Side-chain replacements in a minibinder against an AsnC/Lrp ligand binding domain protein

The target was the transcription regulator AsnC/Lrp ligand binding domain-containing protein from Nanoarchaeota, possibly a single domain of it.

Target sequence: MKRLYAIFKRIEKKEIFDDMKALYNLADELSINFNLENVKKKVISDIENNFFQLLLESKELSVYLTYWRSIDMLSLEVISKNIDPFSIYEHLKNTFIPKYYSVSIQQTQKQDLYE

Starting minibinder sequence: QFNPEELESIIKGIQKFLDRYENGEISEEDVFEGMFRGVYSILMAFLLDEDEELRDLLKGLRRTDDPKKAHRLIKAILAELEEILEEEIEEENQ

Predicted structure:
Amino acid sequence: MKRLYAIFKRIEKKEIFDDMKALYNLADELSINFNLENVKKKVISDIENNFFQLLLESKELSVYLTYWRSIDMLSLEVISKNIDPFSIYEHLKNTFIPKYYSVSIQQTQKQDLYE
Amino acid sequence: QFNPEELESIIKGIQKFLDRYENGEISEEDVFEGMFRGVYSILMAFLLDEDEELRDLLKGLRRTDDPKKAHRLIKAILAELEEILEEEIEEENQ
Repeated sequence: MKRLYAIFKRIEKKEIFDDMKALYNLADELSINFNLENVKKKVISDIENNFFQLLLESKELSVYLTYWRSIDMLSLEVISKNIDPFSIYEHLKNTFIPKYYSVSIQQTQKQDLYE
Repeated sequence: QFNPEELESIIKGIQKFLDRYENGEISEEDVFEGMFRGVYSILMAFLLDEDEELRDLLKGLRRTDDPKKAHRLIKAILAELEEILEEEIEEENQ
């Protein structure tokens, strides 16, 4: 199993990240682009804890995208069997994140391929 | 790459989820999928390389599918994060 963890931060100027439909659309995009089958997708929203999460799960790829509004961070966990998890990170960084973060500071953490 | 203010915000966020879970305000499924994955993902991105005890707790959290064990592990993780926060505050004061 291959694993990648990343954090996306935003400079203080903000756009509200509150589009649950966009997270479901992202799951559909990933399913198409990476030929995923039998994809389970779920969005969790907890306004009182300022918490928002996409869970996408399949045999070949799982993606967990977590937003904590109180600290304005978006964290990414990618677990893949054969797909290079960096490809998911680059897709999000170049296509999805810029739509919702007009100014962002990006932080890529160590890739954990075997744990 | 994160500072004590960010760590404190993460600790407070996890504590708030635990308080709601313990008060019966969150279903076990929501706790498992939201809190455990969120905690694991953020901490793996920030803290893995420097704290062996936190790393071991996170490995335990990842391996369990028992909500009661996951709950105990997150409490232990919070205690370790509070110790790390205290150490970082002391280092800034040097």

All structures and binding changes were computed, with designs ranked by a predicted interface score and none tested in the lab.

The first design, G34A/S41Q, ranked higher than the starting binder and became the parent. Both positions lay in the binder's second helix. Gly34 had only grazed target Ile44, Phe51 and Gln53, whereas Ala34 packed against all three and hydrogen-bonded to Gln53 through its backbone. Gln41 kept the serine's hydrogen bond to target Ser75, added one to Thr66 and reached Glu77. The added methyl group and the longer polar side chain could each have helped.

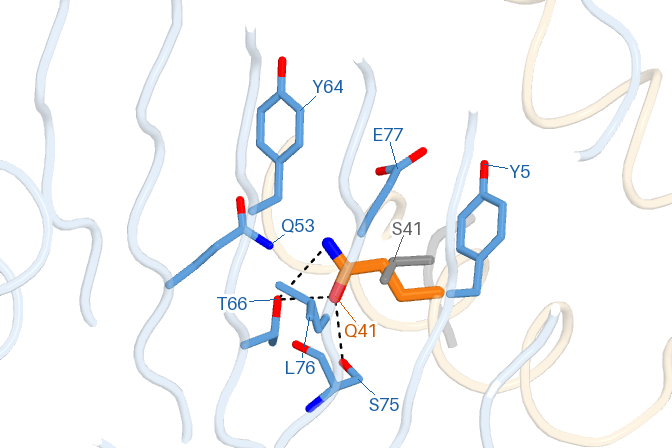
S41Q, with the old side chain in gray, the new one in orange and target residues, including Thr66, Ser75 and Glu77, in blue. Each close-up shows one of several predicted models, with close polar atoms joined by dashes; only those that persist from model to model count as bonds in the text.

Q41V/R63H ranked lower than the parent. Val41 still lay against target Ser75 and Glu77 but, lacking a polar side chain, gave up the hydrogen bonds to Thr66 and Ser75, the likelier cause of the decline. In the third helix, binder Arg63 had made no stable contact, and histidine only brushed target Glu115.

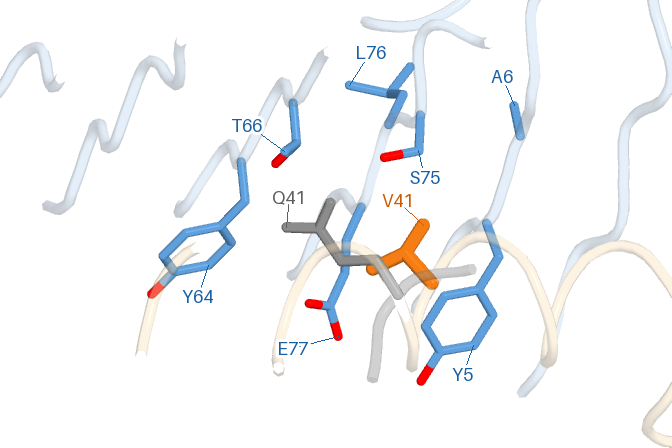
Q41V near target Thr66, Ser75 and Glu77.

Predicted affinity rose with F2V/G13M/Y40L, and all three replacements were carried forward. In the first helix, Gly13 had scarcely reached the target, while Met13 packed against target Trp68 and Ile71. Binder position 2 made no lasting contact either way, and Leu40 largely lost the tyrosine's packing against target Tyr5. The methionine's new hydrophobic contact was therefore the most plausible source of the gain.

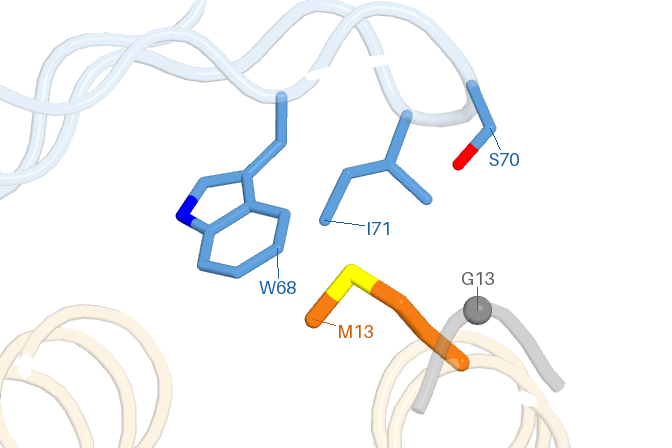
G13M beside target Trp68, Ser70 and Ile71.

R37F/D49E was far inferior by the score. Binder Arg37, in the second helix, had rested against target Tyr64 and formed a salt bridge with Glu77. Phenylalanine lost both interactions and only skimmed Gln53 and Glu77. Since binder loop residue 49 kept its salt bridge to target Lys110, the loss of the arginine probably mattered more.

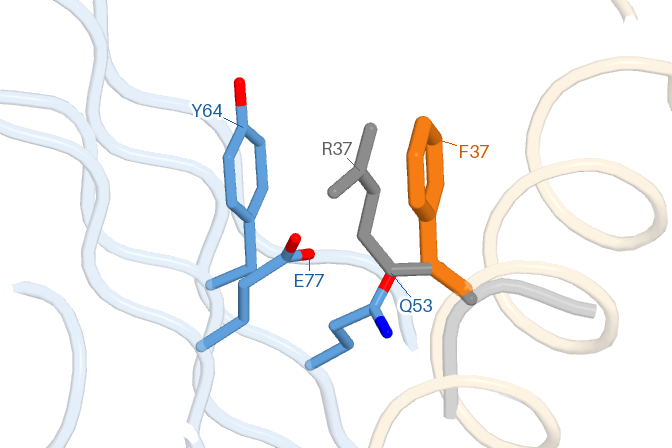
R37F with target Gln53, Tyr64 and Glu77.

Q1S/L47Q ranked better and became the parent. Neither residue at the binder's N terminus held a steady contact. In the loop after the second helix, Gln47 packed against target Lys110, which leucine had hardly reached. A polar side chain may have suited this charged neighbor, although so small a change in contacts explained the gain only weakly.

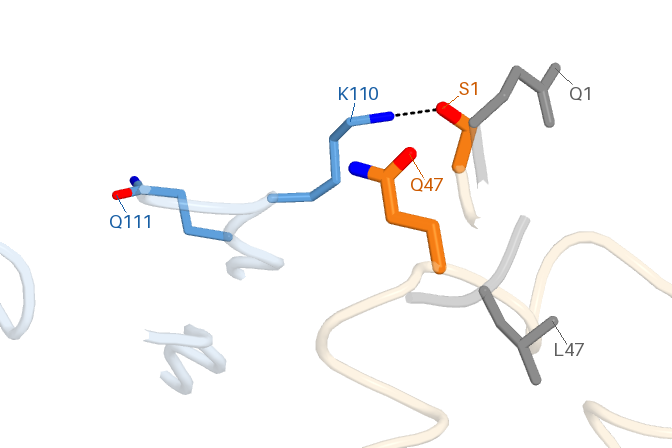
L47Q and Q1S, shown with target Lys110 and Gln111.

With Q41L/Q47D, predicted affinity fell sharply. Leu41 stayed against target Ser75 and Glu77 but, like valine, could not hydrogen-bond to Thr66 or Ser75. Binder Ala34 and Ala45 also lost some packing. Asp47 gained a salt bridge to target Lys110, which evidently did not compensate. The result again suggested that this hydroxyl-bearing patch needed a polar partner.

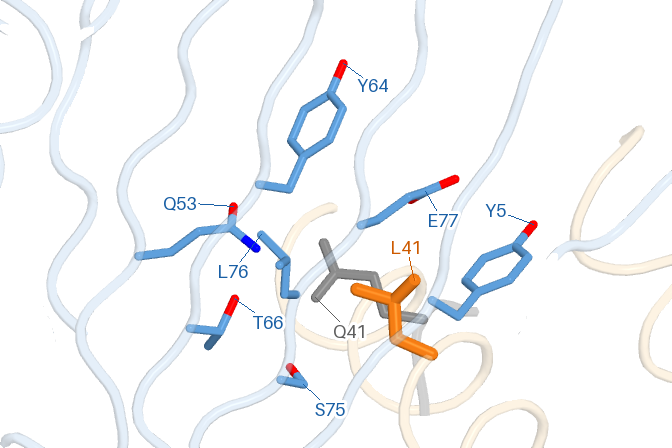
Q41L among target Thr66, Ser75 and Glu77.

M13P/A45V ranked worse than the parent. Pro13 retained contact with target Trp68 but lost Ile71, and proline also tends to distort a helix. Val45, late in the second helix, kept the alanine's contacts with target Tyr5, Ala6 and Ile7 and added Thr108. The proline was a likely liability, and the valine's own effect could not be separated from it.

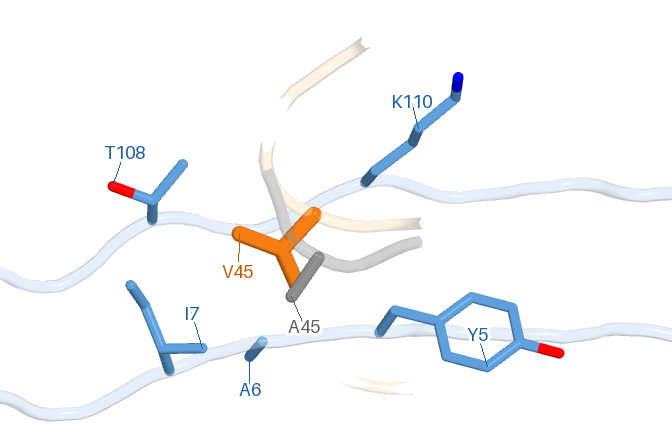
A45V against target Tyr5, Ala6, Ile7 and Thr108.

The I42Q/A45N design ranked much lower. Binder Ile42, in the second helix, had packed against target Ile7 and Trp68. Glutamine lost Ile7, kept Trp68, reached Ile71 and Met73, and hydrogen-bonded to Ser75. Asn45 kept the alanine's contacts and bonded to the backbone of target Ala6. The new hydrogen bonds may not have repaid the cost of removing two amides from water and placing them on a largely hydrophobic surface.

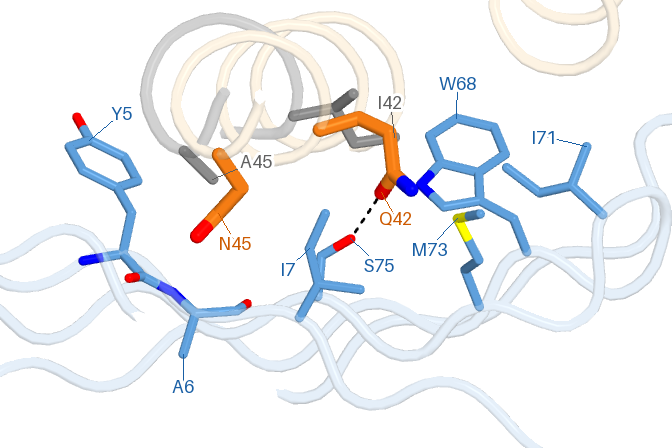
A45N and I42Q with target Ala6, Ile7, Trp68, Met73 and Ser75.

R37N/I42Q also ranked far below the parent. The short, neutral Asn37 lost target Tyr64 and the Glu77 salt bridge, making only slight contact with Gln53. Gln42 exchanged target Ile7 and Trp68 for Ile71, and binder Gln41 traded its hydrogen bond to target Ser75 for one to Glu77. Either replacement could have been costly, as one removed a charge pair and the other hydrophobic packing.

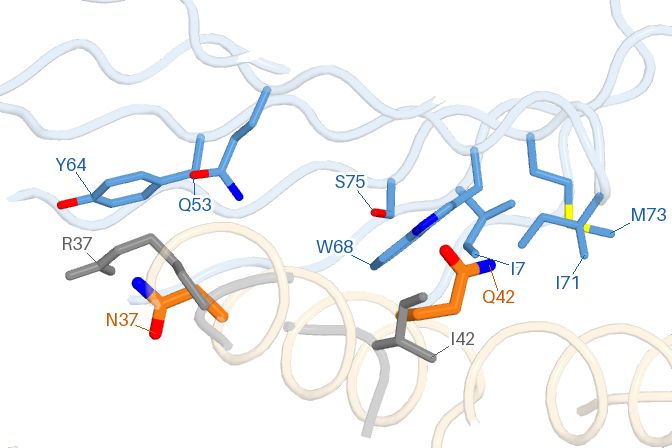
I42Q and R37N with target Ile7, Tyr64, Trp68 and Ile71.

Predicted affinity dropped steeply for M13R/A34I. Arg13 hydrogen-bonded to target Ser70 but abandoned the methionine's packing against Trp68 and Ile71. Ile34 kept target Ile44, Phe51 and the backbone bond to Gln53, but no longer packed against Gln53. Binder Val31 and Met35 both lost target Phe51, suggesting that the branched side chain crowded a close-fitting site.

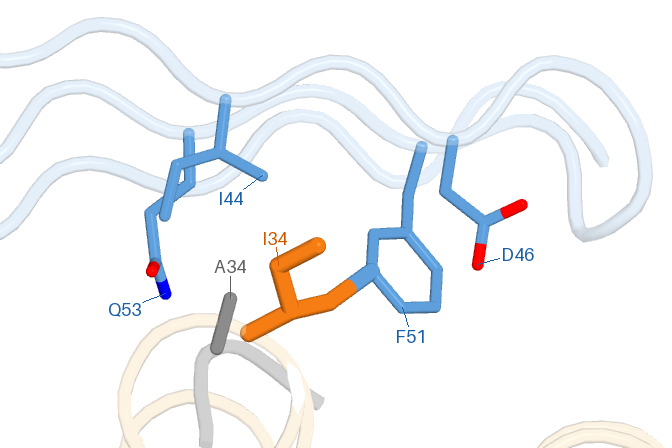
A34I facing target Ile44, Phe51 and Gln53.

M35F/L48Y was superior by the score and was adopted as the parent. In the second helix, Met35 had spread across target Asp46, Asn49, Phe51 and Trp68, whereas Phe35 contacted only the two aromatic residues. Binder Phe17 gained packing against target Phe51, and Gln41 gained a hydrogen bond to the backbone of target Tyr64. Loop position 48 had no stable contact before or after, so a better aromatic fit at position 35 was the more likely explanation.

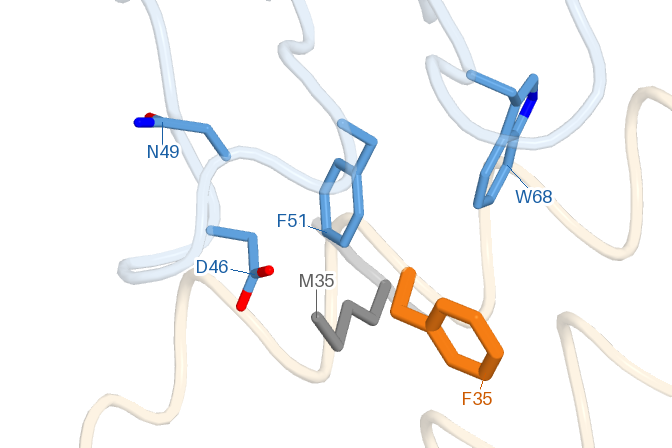
M35F with target Asp46, Asn49, Phe51 and Trp68.

A34N/A45Y ranked far worse than this parent. Asn34 retained only target Ile44, losing Phe51 and both interactions with Gln53. Tyr45 kept target Ile7 and formed hydrogen bonds with Thr108 and, through its backbone, Lys110, but left Tyr5 and Ala6. Both alanines appeared to occupy spaces where larger side chains could not preserve the close fit.

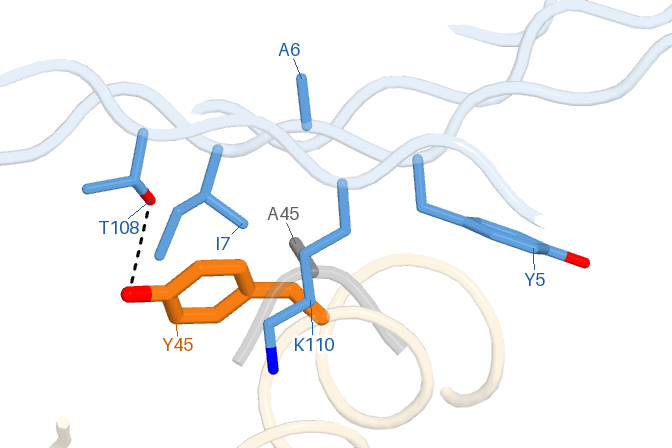
A45Y near target Tyr5, Ala6, Ile7, Thr108 and Lys110.

R20K/A34L was markedly inferior by the score. Binder Arg20, in the first helix, had formed salt bridges with target Asp46 and Glu48, while lysine, with its smaller charged group, held only Glu48. Leu34 kept target Ile44 and Gln53 but lost Phe51. Isoleucine, asparagine and leucine at position 34 had now all accompanied large declines, consistent with a size limit, although each came with another replacement.

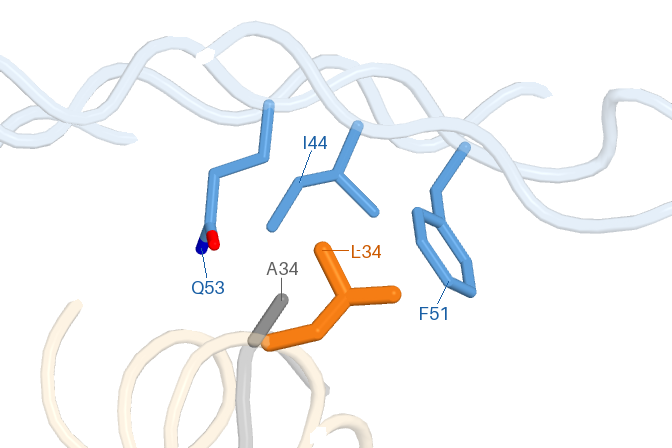
A34L beside target Ile44, Phe51 and Gln53.

Predicted affinity fell with V31L/R62A. Leu31, in the second helix, kept the valine's contact with target Asp46 and added Phe51. In the third helix, Arg62 had hydrogen-bonded to target Tyr5, formed a salt bridge with Asp112 and packed against Arg3 despite their like charges. Alanine left only a faint contact with Tyr5, a loss that probably outweighed any benefit from the leucine.

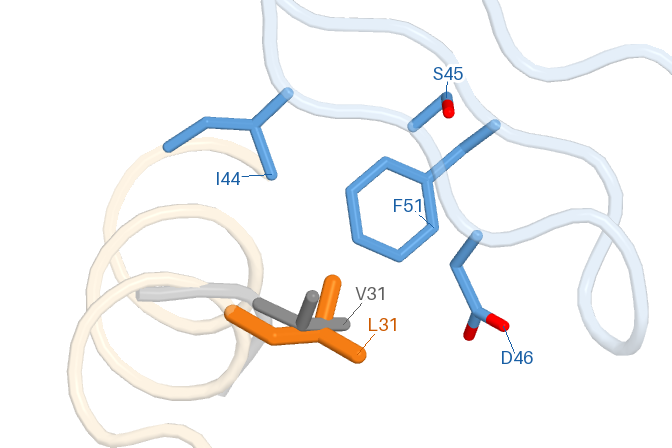
V31L with target Ile44, Asp46 and Phe51.

The Q41L/Q47Y/R62Y design ranked much worse. Leu41 remained against target Tyr5 and Glu77 but lost the hydrogen bonds to Thr66, Ser75 and the Tyr64 backbone. Binder Gln47 was only weakly engaged in this parent, and tyrosine there made no steady contact. Tyr62 exchanged the arginine's interactions for packing against target Leu113 and Tyr114. The loss of two sets of polar contacts plausibly accounted for the large decline.

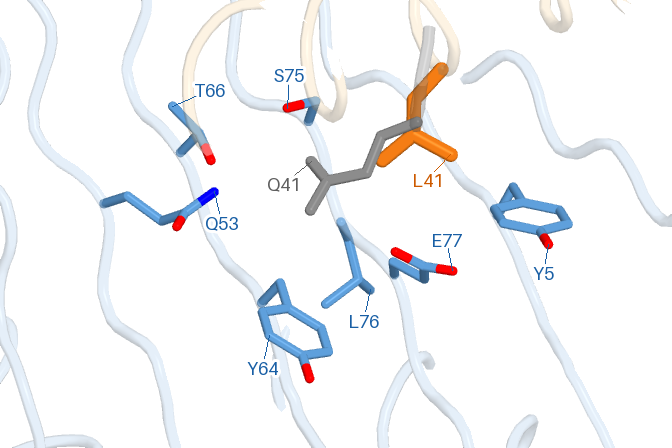
Q41L near target Tyr5, Tyr64, Thr66, Ser75 and Glu77.

Q47L/R62H ranked lower than the parent. Leu47 gave up only marginal contacts with target Thr108 and Gln109. His62 hydrogen-bonded to target Arg3 and packed against Arg3 and Tyr114, but lost the Tyr5 hydrogen bond and the Asp112 salt bridge. As with alanine and tyrosine, removing the positive charge near Arg3 did not appear to make up for those losses.

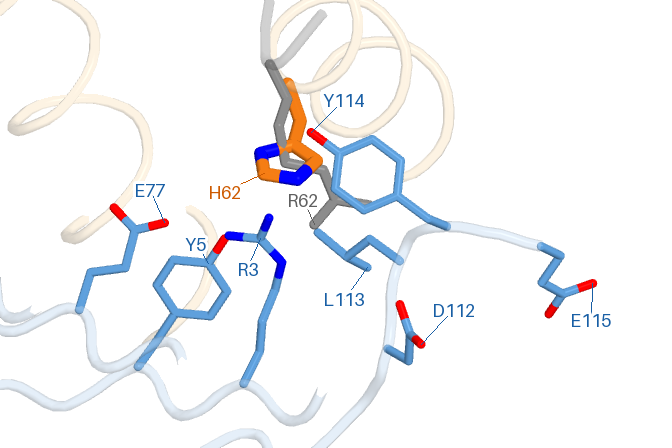
R62H among target Arg3, Tyr5, Asp112 and Tyr114.

M13F/F35M was inferior by the score. Phe13 contacted target Trp68 and Ile71 just as methionine had, while the restored Met35 kept target Phe51 but lost Trp68. Binder Arg20 also lost its hold on target Glu48. This agreed with a preference for phenylalanine at position 35, though the rigid ring at position 13 may have contributed.

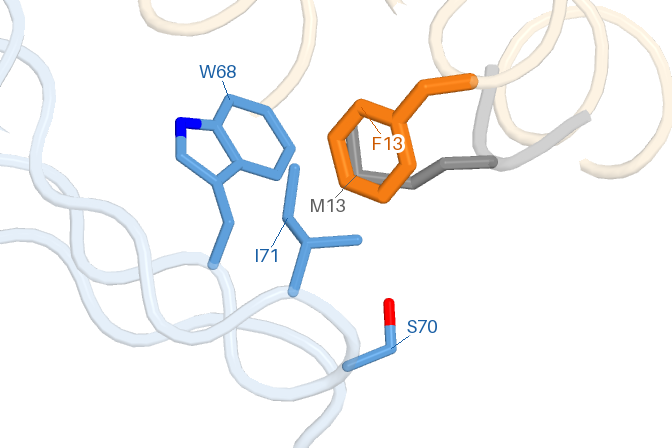
M13F against target Trp68, Ser70 and Ile71.

For F17S/A45V, predicted affinity declined. In the first helix, the small, polar Ser17 lost the phenylalanine's packing against target Phe51 and only grazed Asn49. Val45 kept target Tyr5, Ala6 and Ile7 and added Gln107, while binder Phe46 lost target Lys9. The missing aromatic contact was a plausible cause, but valine at position 45 had now appeared in two lower-ranked designs.

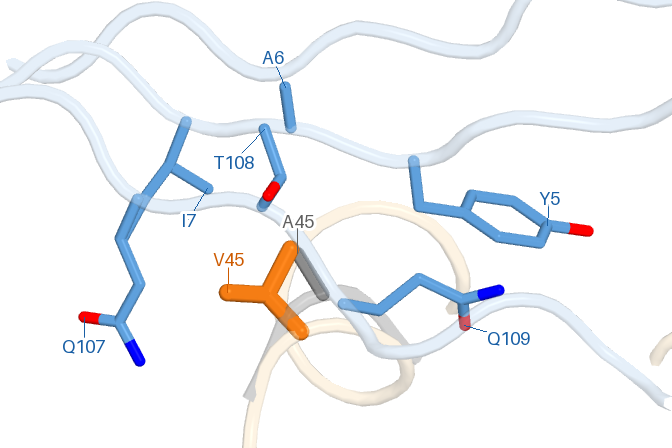
A45V with target Tyr5, Ala6, Ile7 and Gln107.

The best design overall was the parent obtained with M35F/L48Y. It carried Q1S/F2V/G13M/G34A/M35F/Y40L/S41Q/L47Q/L48Y, ranked far higher than the starting binder and had a confidently predicted interface.

Its sequence was: SVNPEELESIIKMIQKFLDRYENGEISEEDVFEAFFRGVLQILMAFQYDEDEELRDLLKGLRRTDDPKKAHRLIKAILAELEEILEEEIEEENQ

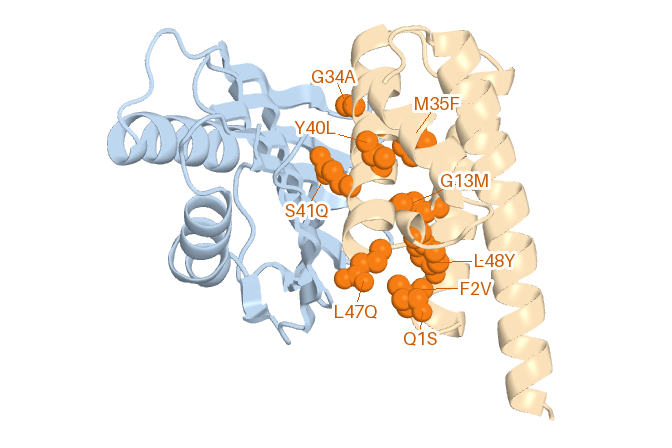
The whole final complex, with the target in pale blue, the binder in pale orange and the side chains that differ from the start as orange spheres.

Because replacements were always made together, the preferences at single positions remained inferences. The predictions favored a binder whose second helix lay closely against the target's strands, with alanine at position 34 against target Ile44, Phe51 and Gln53 and at position 45 against Tyr5, Ala6 and Ile7. They also favored hydrophobic side chains over the target's nonpolar surface: Met13 on Trp68 and Ile71, Phe17 on Phe51, Phe35 on Phe51 and Trp68, and Ile42 on Trp68 and Met73. Binder Phe46, never varied, covered target Ile7, Lys9 and Met73.

At the polar sites, the predictions favored binder Gln41 for hydrogen bonds to target Thr66, Ser75 and the Tyr64 backbone. They favored arginine at binder position 37 for target Glu77, at 62 for Asp112 and Tyr5, and, on thinner evidence, at 20 for Asp46 and Glu48. They disfavored enlarging either alanine, placing an aliphatic residue at position 41, replacing those arginines, and putting polar side chains at positions 13, 17 or 42, even where a new hydrogen bond formed.